# A nanobody against a DUF429 domain-containing protein

The target was a DUF429 domain-containing protein, or possibly one domain of it. Its binding site combined a largely polar helix with neighboring strands bearing aliphatic and aromatic side chains.

Target sequence: MLNHKPFVVVGVDLAGSPRRPTGVCVLYGIKALTHIAFTDEEILNPIHQTQPDIVPIDAPLSLPNRRKTIHDRSGEHLRDCDRELQKRGIRFFPVTLGPMRMLTERGIALKGKIEEMGYRTVECYPGGAQDVWGIPRQRRDIKGLWLGLKKLGVRGLTETMTGDELDAVTAALVGRWFLLGKGEMLGGEEGIVMPSDNRKSKT

Starting nanobody (VHH): QVQLQESGGGLVQPGGSLRLSCAASGSSVDEMLIGWYRQPPGKQREWVATIIPVGSLRYADSVKGRFAISRDNAKNTVYLQMNDLKPEDTAVYYCNALAPGSSSWGQGTQVTVSS

Computed backbone of the complex, before any changes:
């Protein structure tokens, strides 16, 4: 079996504002190189530089249906992808939560810029992916997250990587799994990419 | 702390060649994502070429087939070989390095392509 083309994936653990750190990972094959970015220009530069096959972003990249549920107390605060996460027992924050609004606005703006450059974006959720892989989220055990990503085959991880950088590595790895046919899209075409959930893959 | 110094710019006739150098210190070039950018007169800076740590190469469409990026680990230097130069290649050329945890720019080197 010959795999001729290594994928290049740029994973982004997006912060809600340029004053807070955004983790960025360039994943070439299984080798990761990470850094911290603040501005949108700093986030976009590695995407320009590497012409990635896909850009997974840890931010909501869509809104609930055309009805504006942001302020709608009668009810629908969840996107279809959010309901899929609920069904799988994966904890998440709804897009209507106040702090999530800034992140969502920034994510949608960055998605627009990246797609104008000619590159594909997908929404990802590193915490959910970590749950599926059975590795800890950064808040619970950052060393365990580091070890878990290493056991999943990622190379280039350093012991000084922050949680934001490790979540960017997770995002990039999810994108790689998706390109390899080992991921799935939850909630339709503009949903969330997740690694395929082997816990539920048996009939 | 990564420091970068470009060299090799100059005046050249259309169709000519130049080789730019980006000498790095503070980290090894094979551990960095190193790219060349250029800023033409009166225009915004634009990406030109990149070498990824594992040796994979990327080029902007405008230079593909004419420019070649390479790396010499022993000299800790990245090169941009520019062939078949055109007046529109006139710009200040900058190198940029993304190293673990940091980003650095060189001061730039002028390339002028004029008949």
């Amino acid at each position: 079996m010959l795999n001729h083309k290594p994928f290049v994936v740029v994973g982004v653990d997006l912060a809600g504002s340029p004053r807070r750190p955004t983790g960025v990972c360039v994943l070439y094959g299984i080798k990761a190189l990470t850094h911290i970015a603040f501005t949108d220009e700093e986030i976009l530069n590695p995407i320009h530089q590497t012409q990635p096959d896909i850009v997974p972003i840890d931010a909501p990249l869509s809104l609930p249906n055309r009805r504006k549920t942001i302020h709608d107390r009668s009810g629908e605060h969840l996107r279809d992808c959010d309901r899929e996460l609920q069904k799988r027992g994966i904890r998440f924050f709804p897009v209507t939560l106040g702090p999530m609004r800034m992140l969502t606005e920034r994510g949608i703006a960055l998605k627009g810029k990246i797609e104008e450059m000619g590159y594909r974006t997908v929404e990802c959720y590193p915490g959910g992916a970590q749950d599926v892989w059975g590795i800890p989220r950064q808040r619970r055990d950052i060393k365990g997250l580091w070890l878990g990503l290493k056991k999943l085959g990622v190379r280039g991880l350093t012991e000084t990587m922050t949680g934001d950088e490790l979540d960017a590595v997770t995002a990039a790895l999810v994108g790689r799994w998706f390109l390899l046919g080992k991921g799935e899209m939850l909630g339709g075409e503009e949903g969330i990419v997740m690694p395929s959930d082997n816990r539920k893959s048996k009939t | 702390q990564v420091q970068l110094q470009e060299s090799g710019g100059g005046l050249v006739q259309p169709g000519g060649s130049l080789r730019l150098s980006c000498a790095a210190s503070g980290s090894s070039v094979d551990e960095m994502l190193i790219g060349w950018y250029r800023q033409p007169p009166g225009k915004q800076r634009e990406w030109v070429a990149t070498i990824i740590p594992v040796g994979s190469l990327r080029y902007a469409d405008s230079v593909k087939g004419r420019f070649a990026i390479s790396r010499d680990n022993a000299k800790n230097t990245v090169y941009l070989q520019m062939n078949d130069l055109k007046p529109e290649d006139t710009a200040v050329y900058y190198c940029n390095a993304l190293a673990p945890g940091s980003s650095s720019w060189g001061q730039g080197t002028q390339v002028t392509v004029s008949s």

All complexes were modeled and all binding outcomes predicted from them, with nothing measured. Numbering runs sequentially along each chain rather than by an antibody scheme.

Initially, binder Y37, T50 and N96 hydrogen-bonded to Q49 in the target helix. CDR2 lay against target Y28, and CDR3 met the target strand from L33 to H35. Each change was made to the working design, the best nanobody so far.

## P to R at position 53, P to V at position 100

The model suggested that these changes left affinity far lower. Binder P53 in CDR2 had grazed target L33, and P100 in CDR3 had rested against it. The variant could not be placed reliably. Removing two prolines may have loosened the loops.

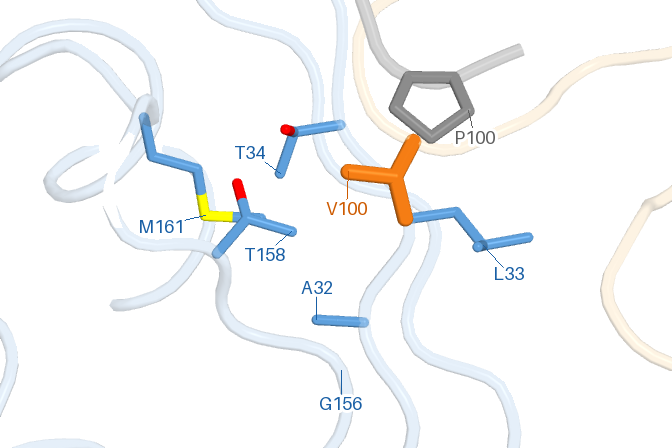
P to V at position 100 near target L33, T34 and T158, with the old side chain gray, the new one orange and target residues blue. Each close-up shows one of several predicted models, with close polar atoms joined by dashes; only those that persist from model to model count as bonds in the text.

## I to L at position 52

This variant was predicted to bind about as well as before. Binder I52 in CDR2 had packed against target Y28 and T50, whereas leucine kept no steady contact. The contacts did not explain why the loss was tolerated, and isoleucine stayed.

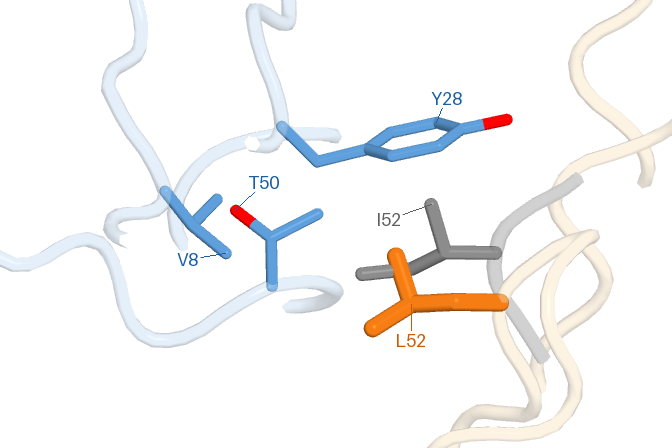
I to L at position 52, with target V8, Y28 and T50.

## T to N at position 50, S to F at position 56

Against the working design, predicted binding was far weaker. In CDR2, binder T50 had hydrogen-bonded to the target Q49 backbone, and S56 to target Y28. No dependable arrangement emerged for the variant. Asparagine's different geometry, phenylalanine's bulk, or both may have disturbed the fit.

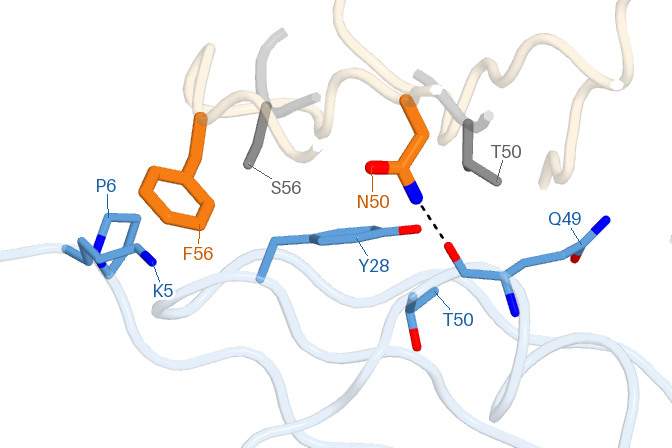
T to N at position 50 and S to F at position 56, with target Y28, Q49 and T50.

## V to I at position 54, R to Q at position 58

Modeling indicated that these CDR2 changes lowered affinity. Binder V54 had touched target Y28, while R58 had hydrogen-bonded to the target T50 backbone and lain along target Q51. The new contacts were uncertain, though the shorter glutamine may have lacked arginine's reach.

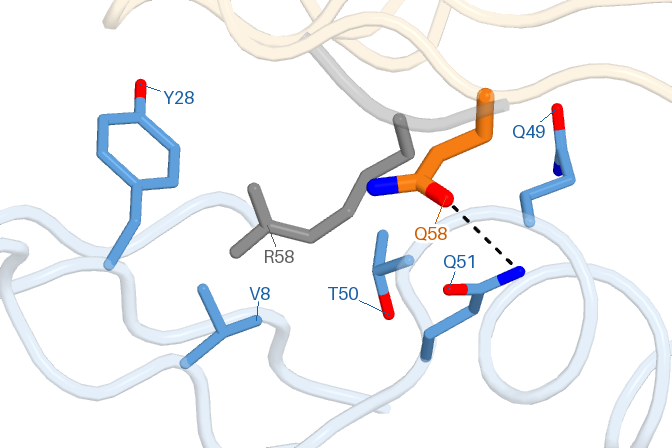
R to Q at position 58, with target Q49, T50 and Q51.

## L to F at position 98, P to L at position 100

For this CDR3 variant, the prediction was poorer binding. Binder L98 had rested on target H35, and P100 on target L33. With no reliable complex to inspect, crowding by the larger side chains was only a possible explanation.

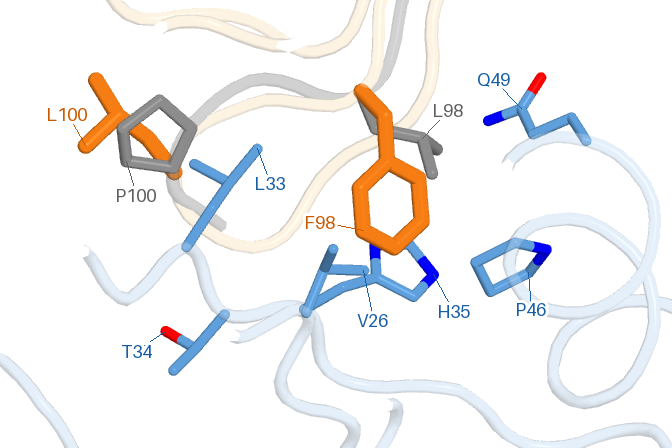
L to F at position 98 and P to L at position 100, with target L33, H35 and P46.

## V to W at position 54, G to Q at position 101

This variant and the working design were predicted to bind about equally. Binder W54 kept the contact with target Y28 and added target K31. Binder G101 had formed a backbone hydrogen bond with target T34, whereas Q101 bonded to target E165 and the T160 backbone. Gains and losses may have balanced, and neither change was kept.

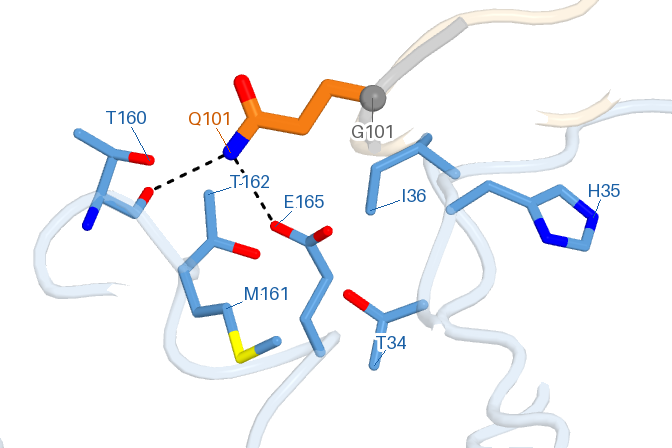
G to Q at position 101, with target T34, T160 and E165.

## I to T at position 34, R to K at position 58

The model left affinity roughly where it had been. Either residue at CDR1 position 34 only grazed target Q49. Binder K58 still touched target Q51 but lacked arginine's bond to the target T50 backbone, and binder Y59 lost its backbone bond to Q51. The working design stood.

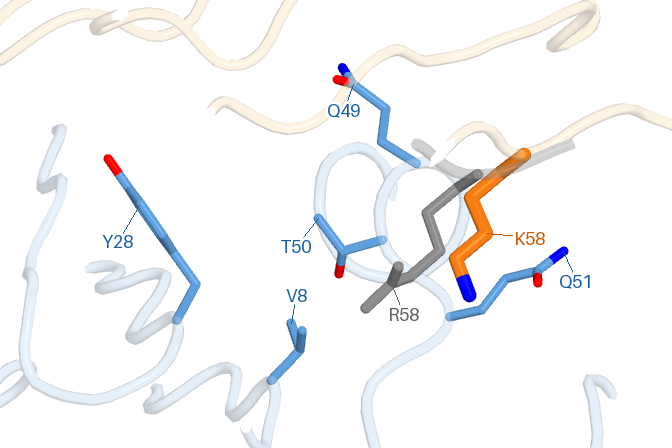
R to K at position 58, with target Y28, T50 and Q51.

## R to K at position 58 alone

This variant was expected to bind about the same. Those bonds disappeared again, while binder Y37 and N96 gained hydrogen bonds to target N45, perhaps in compensation. A long, positive side chain appeared sufficient here, but arginine was retained.

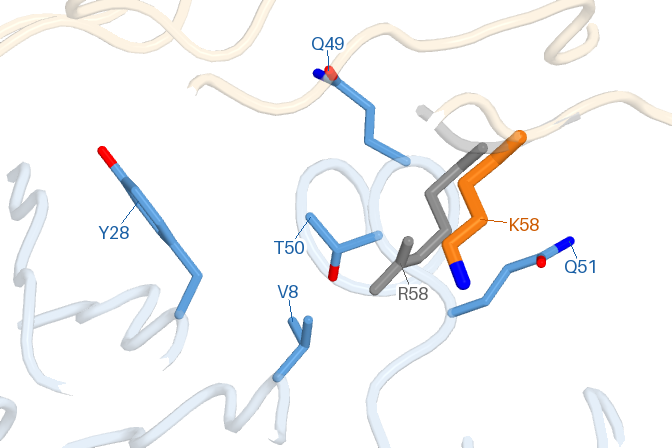
R to K at position 58, with target Q49, T50 and Q51.

## R to Y at position 58, G to H at position 101

Compared with the working design, computed binding was weaker. Binder R58 and G101 had bonded to the target backbone at T50 and T34, respectively. The rings may have fitted these sites poorly, but their placement was too uncertain to blame either.

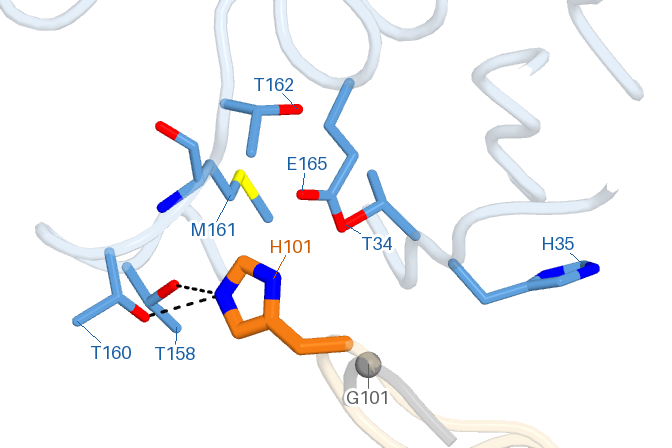
G to H at position 101, with target T34, H35 and E165.

## A to M at position 99

The model suggested that this change reduced affinity. Binder A99 in CDR3 had only brushed target L33 and T34, and the variant had no convincing placement. The contacts gave no clear cause, although methionine may have distorted the loop.

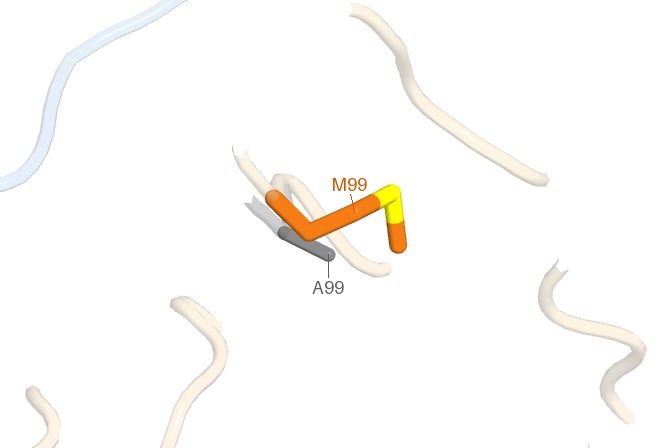
A to M at position 99, with no target residue close enough to be drawn.

## T to S at position 50, S to L at position 56

This variant was predicted to bind far better, and it became the working design. Binder S50 preserved threonine's packing and hydrogen bond to the target Q49 backbone, with one methyl group fewer. Binder L56 gave up serine's bond to target Y28 and only grazed target V8, while binder L33 lost contact with target V26.

These contacts did not explain so large a gain. Serine may have eased the fit, or leucine may have suited the nonpolar surroundings, but neither was tested alone.

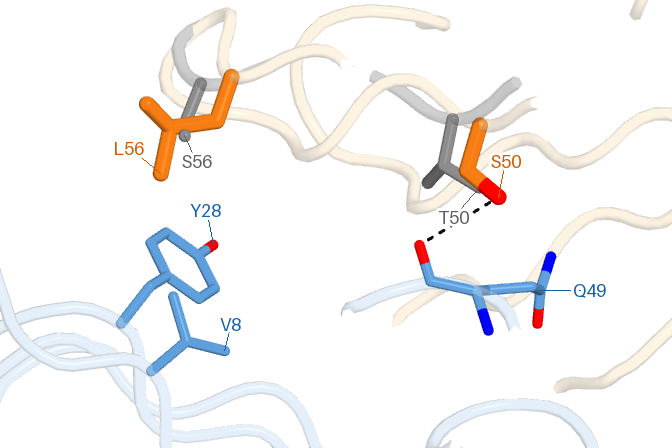
T to S at position 50 and S to L at position 56, with target V8, Y28 and Q49.

## L to I at position 33, S to N at position 103

Against the new working design, predicted binding was tighter. Binder L33 in CDR1 had touched target P46, Q49 and T50, and isoleucine exchanged P46 for the hydrophobic target residues V26 and L33. In CDR3, binder N103 reached target H35, where serine had made no lasting contact. Either could have improved packing against the strands, and both were carried forward.

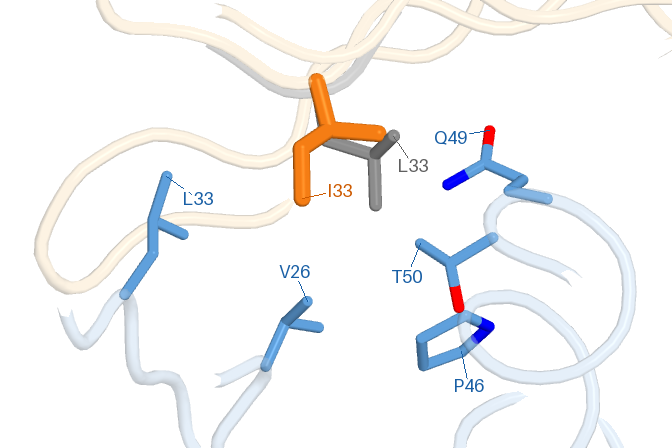
L to I at position 33, with target V26, L33, P46, Q49 and T50.

## Y to T at position 59, P to V at position 100

Modeling indicated lower affinity after these changes. Binder position 59 grazed target Q51 before and after. Binder V100, like proline, brushed target L33 and T34, and it added a faint contact with target T158. Such small differences did not account for the decline.

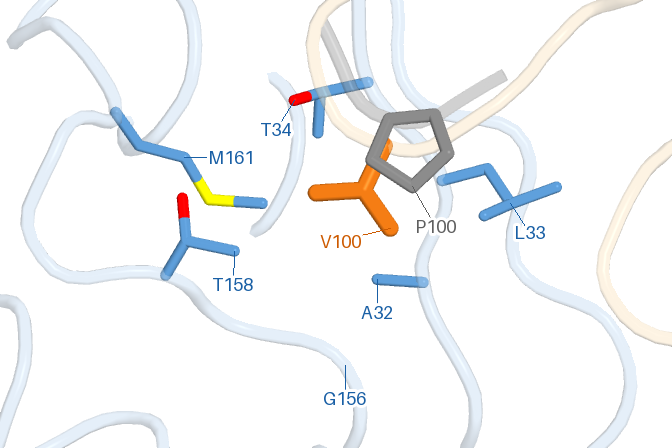
P to V at position 100, with target L33, T34 and T158.

## I to F at position 52

Here the prediction was better binding, and the change was kept. Binder F52 maintained isoleucine's contacts with target Y28 and T50 and extended to target V8, so the ring probably covered this hydrophobic patch more fully. Elsewhere, some packing shifted, and binder Y37 and N103 gained hydrogen bonds to target N45 and H35, respectively.

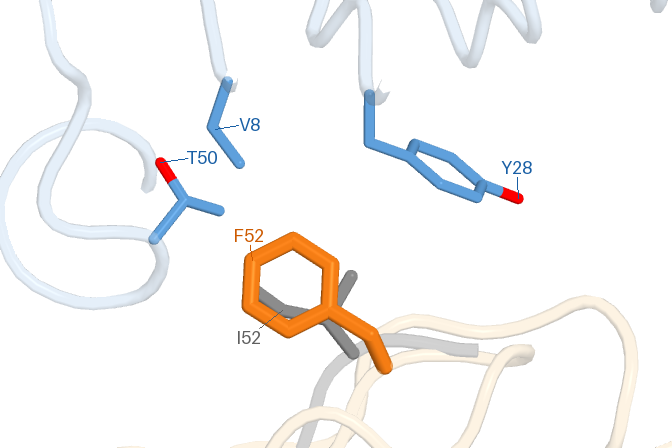
I to F at position 52, with target V8, Y28 and T50.

## G to T at position 35, A to Y at position 99

Beside the working design, this variant bound far more weakly in the model. Binder T35 hydrogen-bonded to the backbone of target Q49, which glycine had only grazed, and binder R58 gained a salt bridge to target D53. Binder Y99 merely brushed target L33, as alanine had. However, binder I33 lost its backbone bond to target Q49, and binder Y37 its bonds to target N45. The added bulk may have shifted the nanobody on the helix.

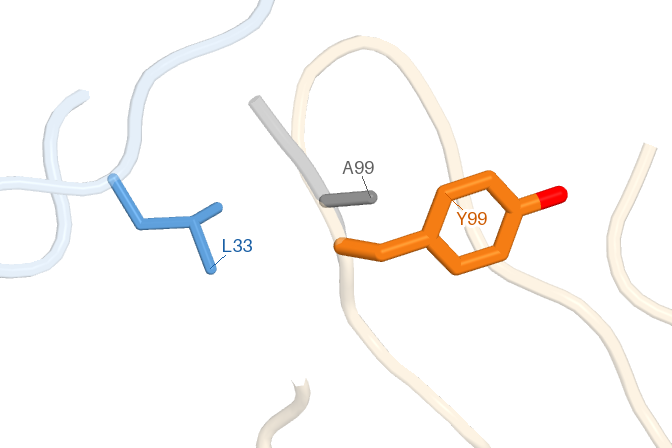
A to Y at position 99, with target L33.

## I to H at position 34, F to Y at position 52

The model put affinity far lower after these changes and gave no trustworthy complex. Binder I34 had scarcely met target Q49, while F52 had covered target V8, Y28 and T50. Tyrosine's hydroxyl may have been costly to bury, or histidine may have disturbed the nanobody's own packing.

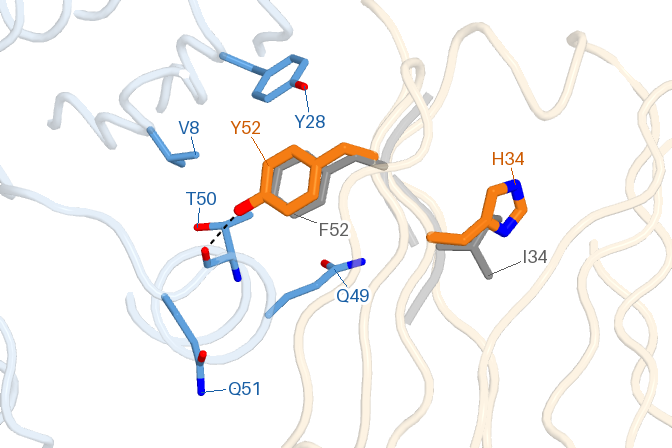
F to Y at position 52 and I to H at position 34, with target V8, Y28, Q49 and T50.

## The resulting design

The best design combined L to I at position 33, T to S at 50, I to F at 52, S to L at 56 and S to N at 103. It was predicted to bind far better than the start, through a confidently modeled interface.

Final sequence: QVQLQESGGGLVQPGGSLRLSCAASGSSVDEMIIGWYRQPPGKQREWVASIFPVGLLRYADSVKGRFAISRDNAKNTVYLQMNDLKPEDTAVYYCNALAPGSNSWGQGTQVTVSS

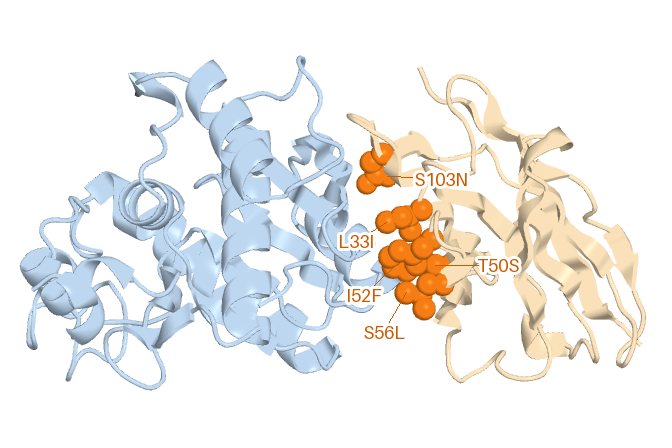
The final complex, with the target pale blue, the binder pale orange and side chains that differ from the start as orange spheres.

## What this target wants from a binder

The predictions favored a polar network around the target helix. Binder Y37, S50, N96 and the I33 backbone hydrogen-bonded to target Q49, with binder W47 and L98 packed alongside. Binder Y37 and N103 bonded to target N45, and the binder G101 backbone held target T34.

Toward the strands, they favored nonpolar packing, most clearly phenylalanine at binder position 52 against target V8 and Y28. A small hydroxyl side chain at binder position 50 with leucine at 56, and isoleucine at 33 with asparagine at 103, were supported only as pairs. Binder position 58 accepted either arginine or lysine.

The predictions disfavored bulk at binder position 99, with methionine tested alone. Designs also fared worse whenever they replaced binder P53 or P100, enlarged G35, removed the charge at 58, or combined N50 with F56 or H34 with Y52. Those changes all came in pairs, so their individual costs remained uncertain.